# A three-helix minibinder on the surface of NusG

The surface in question is a greasy patch with charged edges. At its centre an exposed phenylalanine stands on a strand, flanked by a loop rich in glycine and proline. Around them lie a leucine-bearing loop, a helix carrying both acidic and basic residues, and an arginine on a neighbouring strand. The target is the bacterial transcription factor NusG, and the binder is a 73-residue bundle of three helices.

Target sequence: MGRWYILHVRTGQEEKVKTILINQQEEDTNAIKQVVIPKEEISDMSHGEKKIKTRRFWPGYILIEVDELKENEIVWHMIRKTPGVLGFLGAGQNPVPLSQEETEKILSEIEERKSKPIPKVEFEVGDKVEITDGPFVNFSGIVEEVYHNAQRLKVSVSIFGRATPVELNYWQVEKI

Starting binder sequence: SETEIDRMRRRQERLKRESGNEELLDLFLRLADAYDRYDDTDEDDPDYDEAEDAFDDAHQAYIDQLILDYLRR

This is the structural model for those sequences.
């Protein structure tokens, strides 16, 4: 019986981490049941033709279903030592498991997200923005990087004087 | 600054009152305490590294909880 956990990974390495975790599992046990990267589909209309593109709406985080993680130090170490893995989400050193109901809700919300129109506003490094969606809603930050082709931003959010880099889509922020 | 911290404290206390989110409030209070200790410790103090590590840990735990709470909504 597996429990779901949230794994913090290096942004951009979500697919690599998923592949490594799945391949290692096939060798000896099936402790890792599923690995899910939070993605949403977006629609892009070009010459009346609809194209569906996939974007990660939670850069740097993946969901993982693992059997007996608390009781299996070997699996815990294998996951943490996987290149690109920064750690489990949770208080202190202990991974925080999700209930089955919470997991189904999160996965359902991932499926229900719809594409958003590409905003006409362009962003520049140094712009001050307010975050309007996601876990950091109502926080303010400064744009550090602009990924033009992906329509994403790296925003530096300061909490108690510590800057936390947060990657966001254009439609998750507003210029101030 | 102090005004921003006061706003965050009031926001977290309101959330506890309305939703019962005691974990987020507890982590915020631990973060505020760790910040106060770190801010009060001179760089020359032998306890500086411990205070900085405690602040970094509390900061990360608060960030993690924000993300977890959002995913659970």
């Amino acid at each position: 019986m597996g429990r779901w956990y949230i794994l913090h990974v290096r942004t951009g390495q979500e697919e690599k981490v998923k592949t490594i975790l799945i391949n290692q599992q096939e060798e000896d046990t099936n402790a890792i049941k599923q690995v899910v990267i939070p993605k949403e589909e977006i629609s892009d209309m070009s010459h009346g033709e609809k194209k569906i593109k996939t974007r990660r709406f939670w850069p740097g985080y993946i969901l993982i279903e693992v059997d007996e993680l608390k009781e299996n130090e070997i699996v815990w170490h294998m996951i943490r030592k996987t290149p690109g893995v920064l750690g489990f989400l949770g208080a202190g050193q202990n991974p925080v498991p999700l209930s089955q109901e919470e997991t189904e809700k999160i996965l359902s919300e991932i499926e229900e997200r719809k594409s958003k129109p590409i905003p006409k506003v362009e962003f520049e490094v140094g712009d001050k923005v307010e975050i309007t969606d996601g876990p950091f809603v109502n926080f303010s930050g400064i744009v550090e990087e602009v990924y033009h082709n992906a329509q994403r931003l790296k925003v530096s959010v300061s909490i108690f004087g510590r800057a936390t880099p947060v990657e966001l889509n254009y439609w998750q922020v507003e210029k101030i | 600054s102090e005004t921003e911290i006061d706003r965050m404290r009031r926001r977290q206390e309101r959330l506890k009152r309305e939703s019962g989110n005691e974990e987020l409030l507890d982590l915020f209070l631990r973060l505020a305490d760790a910040y106060d200790r770190y801010d009060d410790t001179d760089e020359d103090d032998p306890d500086y590294d411990e205070a900085e590590d405690a602040f970094d840990d509390a900061h990360q735990a608060y960030i993690d909880q924000l993300i977890l709470d959002y995913l659970r909504r």

The structures were computed, not measured, and so were the outcomes: each verdict on binding is a prediction that rests on how a modelled interface was scored.

In the starting model, the target's Phe160 was surrounded by the binder's Ile5, Met8, Phe28, Leu31, Ala32, Tyr35 and Phe55. Helix 3 ran on across the target's Leu89, Pro135 and Phe136. Binder residues Glu52 and Asp56 paired with the target's Arg162, and Arg72 paired with Glu102.

## 1. Lysine in place of Arg11

This mutation sat on helix 1, at the edge of the interface. The design was predicted to bind about as well as the starting one, which stayed the current lead. The Arg11 side chain had hydrogen-bonded to the backbone of the target's Val137; Lys11 only grazed Val137 and Asn138. Keeping the positive charge may have helped offset that loss.

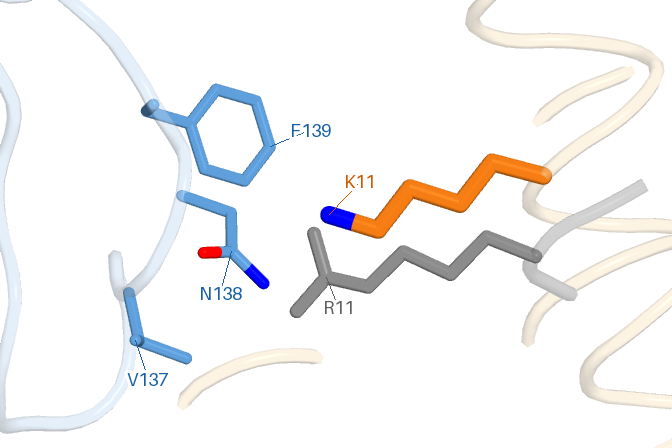
Lysine in place of Arg11, near target residues Val137, Asn138 and Phe139, with the old side chain in gray, the new one in orange and the target in blue. Each close-up shows one of several predicted models, with close polar atoms joined by dashes; the text goes by what most predictions agree on, which may be fewer bonds.

## 2. Glutamate in place of Asp6, histidine in place of Gln12, isoleucine in place of Leu15

All three mutations fell on helix 1. Together they gave a plain predicted gain, and the design became the current lead. None of the three positions held a steady contact with the target before or after, so the contacts do not explain the result, and no single mutation can be credited.

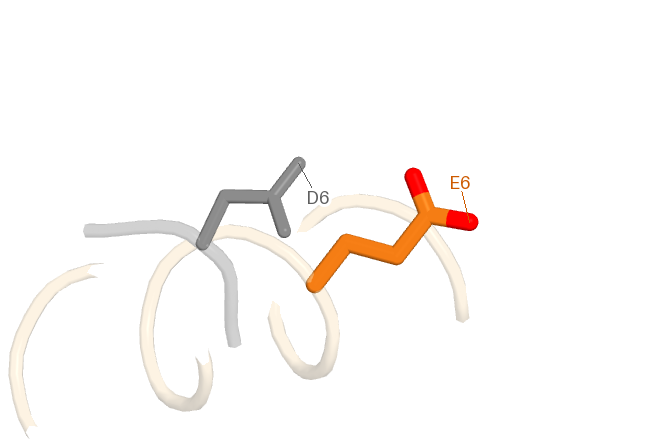
Glutamate in place of Asp6, with no target residue close enough to be drawn.

## 3. Tyrosine in place of Phe28, glycine in place of Phe55, phenylalanine in place of Leu66

These mutations touched helix 2 once and helix 3 twice. The design was expected to be a far weaker binder, and the lead stood. Phe28 and Phe55 had both packed against the target's Phe160, Phe55 also against Arg162, and Leu66 against Phe136 and Phe139. The new side chains could not be placed with confidence. Glycine has no side chain to fill Phe55's space, a likely contributor, though the three changes were not separated.

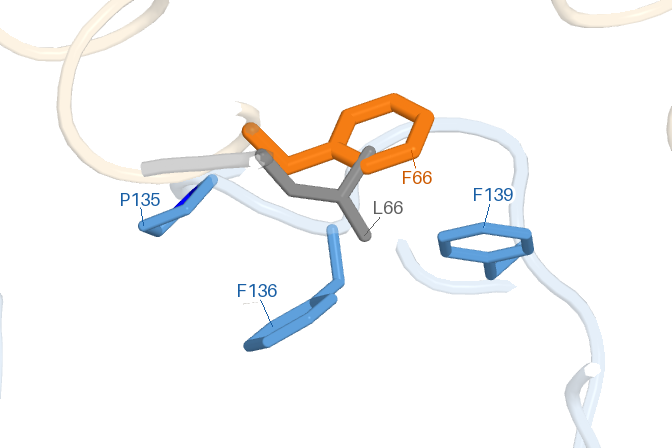
Phenylalanine in place of Leu66, near target residues Pro135, Phe136 and Phe139.

## 4. Methionine in place of Asp64, aspartate in place of Arg73

One mutation was on helix 3 and the other at the chain's end. The pair was predicted to weaken binding severely, so the lead was kept. Asp64 had rested against the target's Leu89. Arg73 had formed a salt bridge with Glu109, and its backbone had hydrogen-bonded to Lys105. Aspartate would set a negative charge near Glu109, which may have contributed, but the model gave no reliable placement for either new residue.

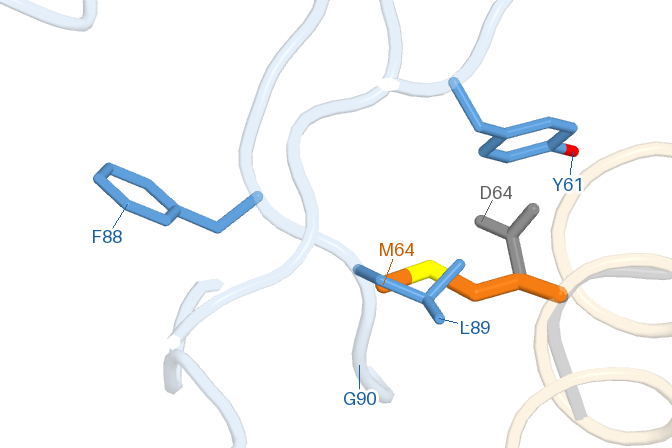
Methionine in place of Asp64, laid onto the earlier design's pose, near target residues Tyr61, Phe88, Leu89 and Gly90.

## 5. Tryptophan in place of Tyr70

Position 70 lies near the end of helix 3. Predicted binding was essentially unchanged, and the lead was not replaced. Tyr70 had packed on the target's Trp58, Gly134 and Pro135; Trp70 kept the last two and exchanged Trp58 for Phe57. One large aromatic ring probably did the work of another.

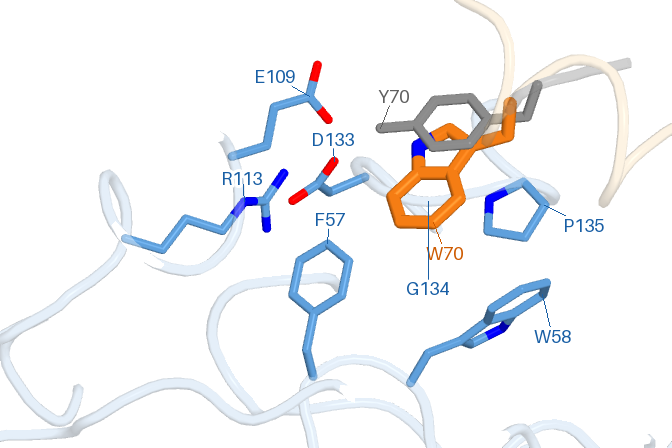
Tryptophan in place of Tyr70, near target residues Phe57, Trp58, Glu109, Arg113, Asp133, Gly134 and Pro135.

## 6. Asparagine in place of Asp56, phenylalanine in place of Leu66

Both mutations were on helix 3. A large predicted loss followed, and the lead held. Asp56 had made a salt bridge with the target's Arg162, which neutral asparagine cannot do, while Leu66 had packed on Phe136 and Phe139. The lost charge is a plausible part of the cause, but the model was unsure where either new side chain went, and the two were not tested apart.

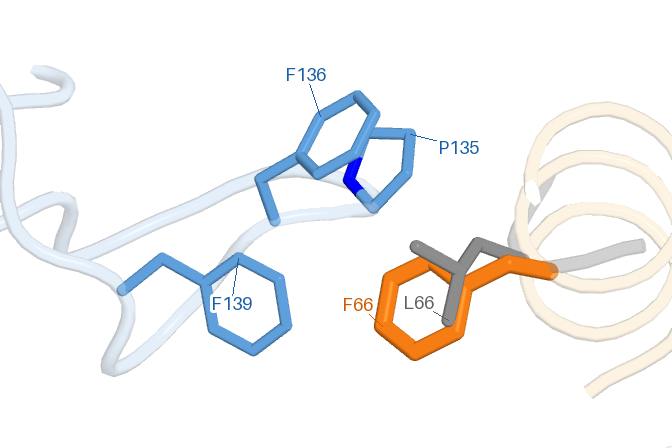
Phenylalanine in place of Leu66, near target residues Pro135, Phe136 and Phe139.

## 7. Valine in place of Ile5

This mutation trimmed a side chain near the start of helix 1. The design was predicted to be level with the lead, which remained in place. Valine packed on the target's Phe160 just as isoleucine had, so the slightly smaller hydrophobic group was apparently enough.

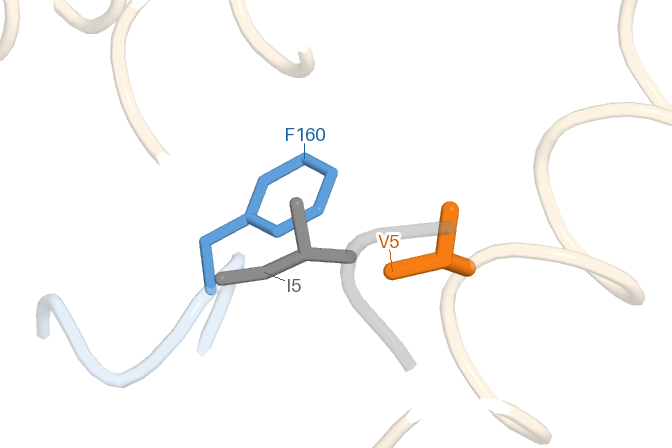
Valine in place of Ile5, near target residue Phe160.

## 8. Leucine in place of Ala32, tyrosine in place of Asp64, valine in place of Arg72

One mutation was on helix 2 and two were on helix 3. The design was expected to be a much weaker binder and was set aside. Ala32 had packed on the target's Phe160 and Asp64 on Leu89, while Arg72 had only light contact with Val96, Pro97 and Glu102. None of the replacements settled into a trustworthy position. Larger side chains at 32 and 64 may have crowded the interface, though the culprit cannot be isolated.

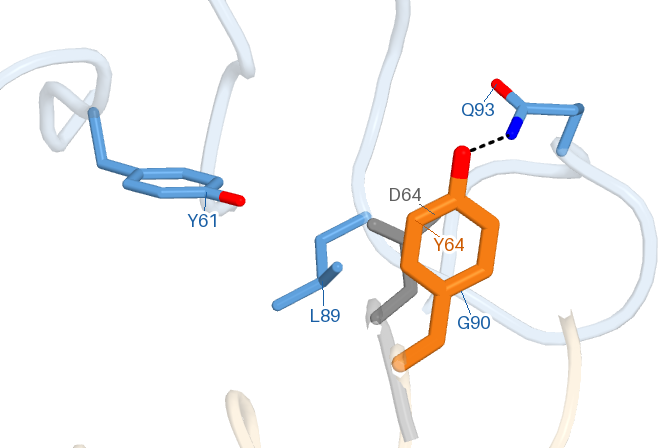
Tyrosine in place of Asp64, near target residues Tyr61, Leu89, Gly90 and Gln93.

## 9. Phenylalanine in place of Tyr35

Here helix 2 lost a single hydroxyl group. No real change in binding was predicted, and the lead carried on. Both rings packed on the target's Phe160, which suggests the hydroxyl mattered little. Elsewhere, the Asp64 side chain gained a hydrogen bond to the backbone of the target's Gly90, without visible benefit.

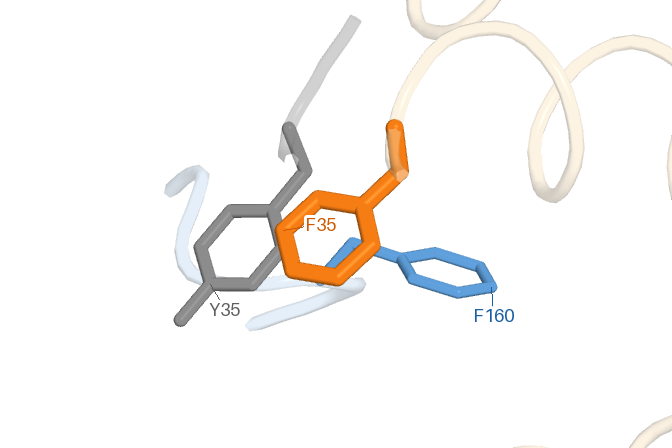
Phenylalanine in place of Tyr35, near target residue Phe160.

## 10. Glutamine in place of Arg11, tyrosine in place of Phe28, serine in place of Tyr70

This design changed one residue on each helix. It was predicted to weaken binding, and the lead was retained. Arg11 had only brushed the target's Asn138, but Phe28 had packed on Phe160, and Tyr70 on Trp58, Gly134 and Pro135. Small, polar serine cannot replace an aromatic ring, which may account for some of the loss; the new contacts were too uncertain to say more.

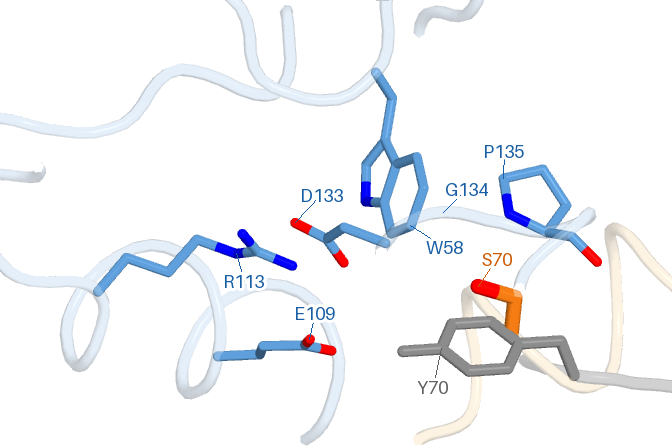
Serine in place of Tyr70, near target residues Trp58, Glu109, Arg113, Asp133, Gly134 and Pro135.

## 11. Leucine in place of His59

This lone mutation sat mid-interface on helix 3. It was predicted to strengthen binding plainly, and the design became the current lead. The His59 side chain had hydrogen-bonded to the backbone of the target's Ile159 and packed on Ile159 and Arg162. Leu59 gave up the bond but kept the packing. A nonpolar side chain probably suits Ile159 better. Nearby, Met8 now packed on Phe160 and Ile63 on Ile159, while Tyr62 let go of Ile159.

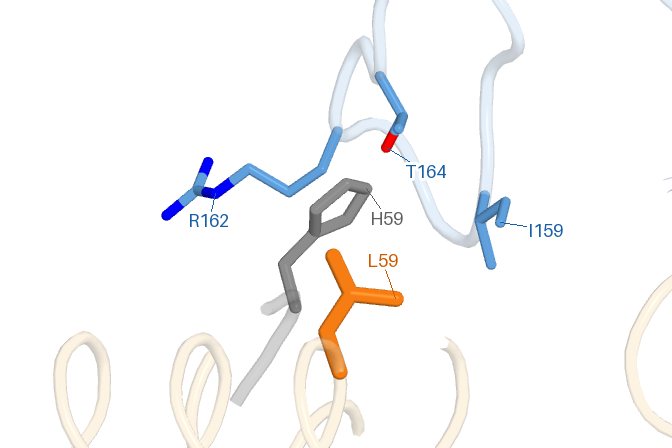
Leucine in place of His59, near target residues Ile159, Arg162 and Thr164.

## 12. Tyrosine in place of Leu68, leucine in place of Tyr70

Both mutations were near the end of helix 3. The predicted loss was large, and the lead survived. Leu68 had packed on the target's Leu89 and Val96, and Tyr70 on Gly134 and Pro135; neither replacement was modelled with confidence. The bulkier, more polar tyrosine may fit poorly at 68, but the missing ring at 70 could matter as much.

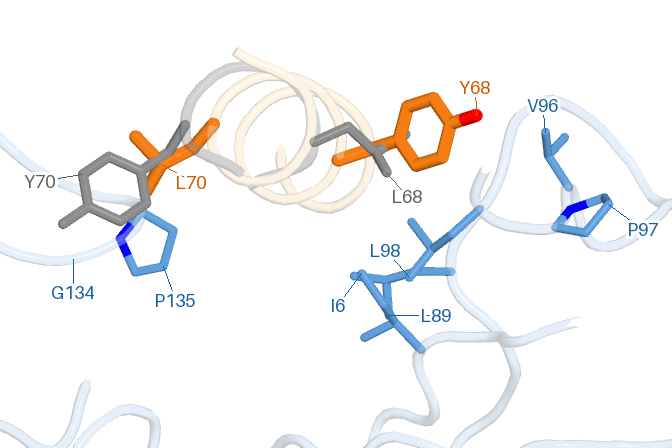
Tyrosine in place of Leu68 and leucine in place of Tyr70, near target residues Ile6, Leu89, Val96, Pro97, Leu98, Gly134 and Pro135.

## 13. Phenylalanine in place of Tyr35, tryptophan in place of Phe55, lysine in place of Leu68

Helix 2 changed once and helix 3 twice. The design was expected to be a weaker binder, leaving the lead as it was. Phe35 still packed on the target's Phe160. Trp55 kept Arg162 but traded Phe160 for Gly161, and Lys68 retained only a faint touch on Leu89. Ile63 also lost Ile159, and Arg73 its links to Lys105 and Glu109. Since the change at 35 had been neutral alone, suspicion falls on the other two, with charged lysine a poor match for a greasy spot.

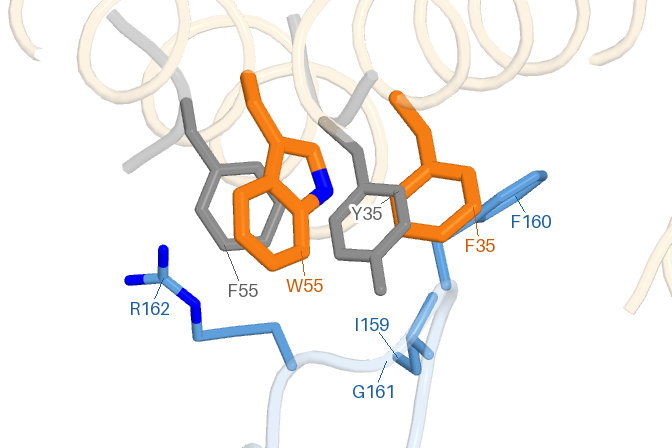
Tryptophan in place of Phe55 and phenylalanine in place of Tyr35, near target residues Ile159, Phe160, Gly161 and Arg162.

## 14. Glycine in place of Asp44

This mutation lay in the loop between helices 2 and 3. Predicted binding barely moved, and the lead was unchanged. Neither residue had a steady contact with the target, which fits the flat result.

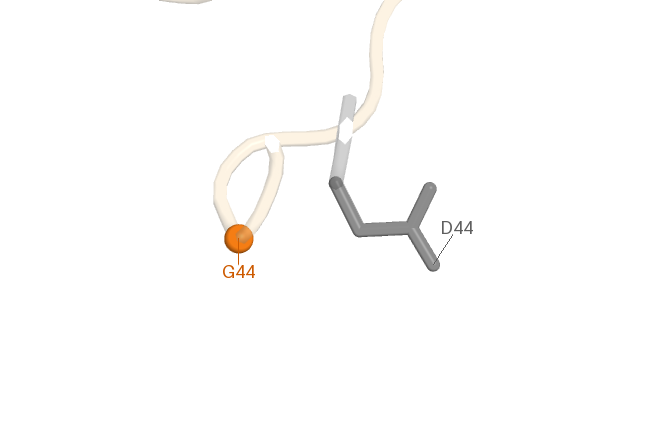
Glycine in place of Asp44, with no target residue close enough to be drawn.

## 15. Histidine in place of Lys16, threonine in place of Leu31

One mutation was on helix 1 and the other on helix 2. The pair brought a clear predicted gain, and the design became the current lead. Position 16 had no steady contact either way, and Thr31 packed on the target's Phe160 as Leu31 had. The new contacts arose elsewhere: Ile5 on Gly161, Arg9 on Phe160, and a salt bridge from Arg11 to Glu130. These may underlie the gain, but it cannot be divided between the two mutations.

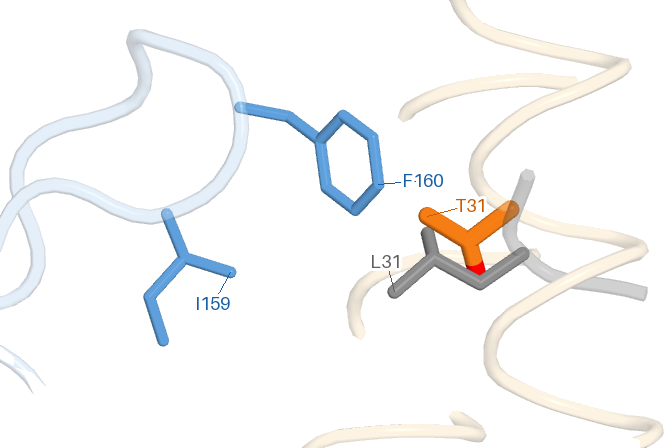
Threonine in place of Leu31, near target residues Ile159 and Phe160.

## 16. Valine in place of Ile5, alanine in place of Glu50, glutamine in place of Arg73

These mutations were spread over helix 1, helix 3 and the chain's end. The design was predicted to match the lead without passing it, so the lead stayed. Val5 kept the target's Phe160 but lost Gly161, and position 50 touched nothing steadily. Gln73, being neutral, lost the salt bridge to Glu109 and only skimmed Lys105. That bridge may add little, unless another change compensated.

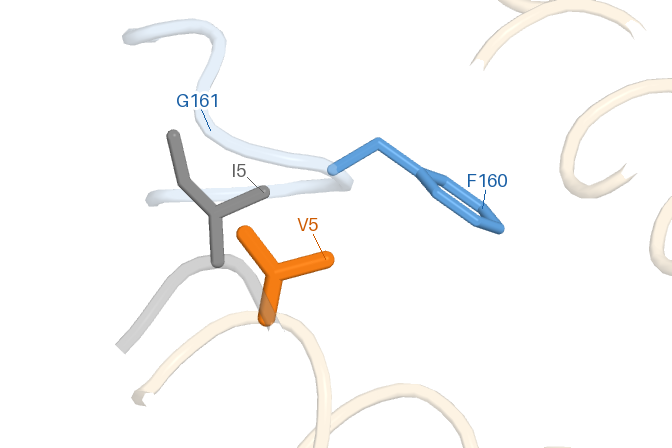
Valine in place of Ile5, near target residues Phe160 and Gly161.

## The best design

The lead after design 15 was the best overall, and was predicted to bind far more strongly than the starting design. It combined the mutations at 6, 12, 15, 16, 31 and 59. In its final model, His12 and Ile15 did reach the target's Asn138, a contact not seen when they were introduced.

Final binder sequence: SETEIERMRRRHERIHRESGNEELLDLFLRTADAYDRYDDTDEDDPDYDEAEDAFDDALQAYIDQLILDYLRR

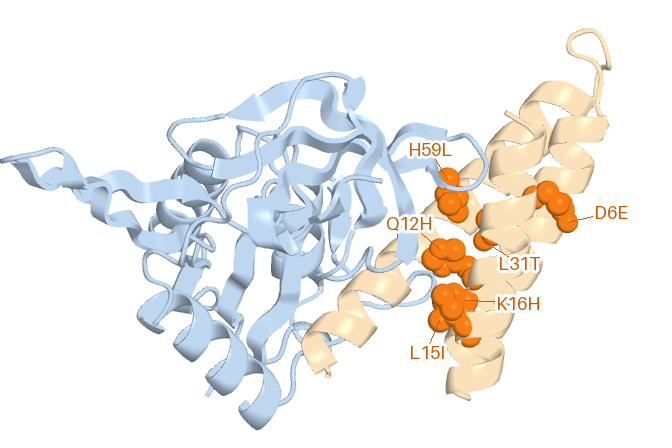
The whole final complex, with the target in pale blue, the binder in pale orange and the side chains that differ from the start as orange spheres.

## What this target wants from a binder

The predictions favor a hydrophobic cluster around the target's Phe160. Position 5 accepts isoleucine or valine, and position 35 tyrosine or phenylalanine. Phenylalanine is the safer choice at 28 and 55, since every alternative tried there came in a losing combination. At 59, leucine is favored over histidine, the clearest single lesson here.

Along the rest of helix 3, leucine looks best at 66 and 68, and an aromatic ring at 70, where tryptophan matched tyrosine. Asp64 is best left alone. The evidence against the replacements at these positions comes only from combined changes, so it stays tentative.

Charge matters at the rim. Acidic residues at 52 and 56 suit the target's Arg162, and a basic residue at 72 suits Glu102. Position 11 tolerates lysine, while glutamine appeared only in a losing combination. At 73, avoid a negative charge near Glu109; neutral glutamine seems tolerable.

Above all, the predictions advise against placing polar or charged groups on the greasy centre, removing large side chains from it, or forcing bulk into positions that already fit.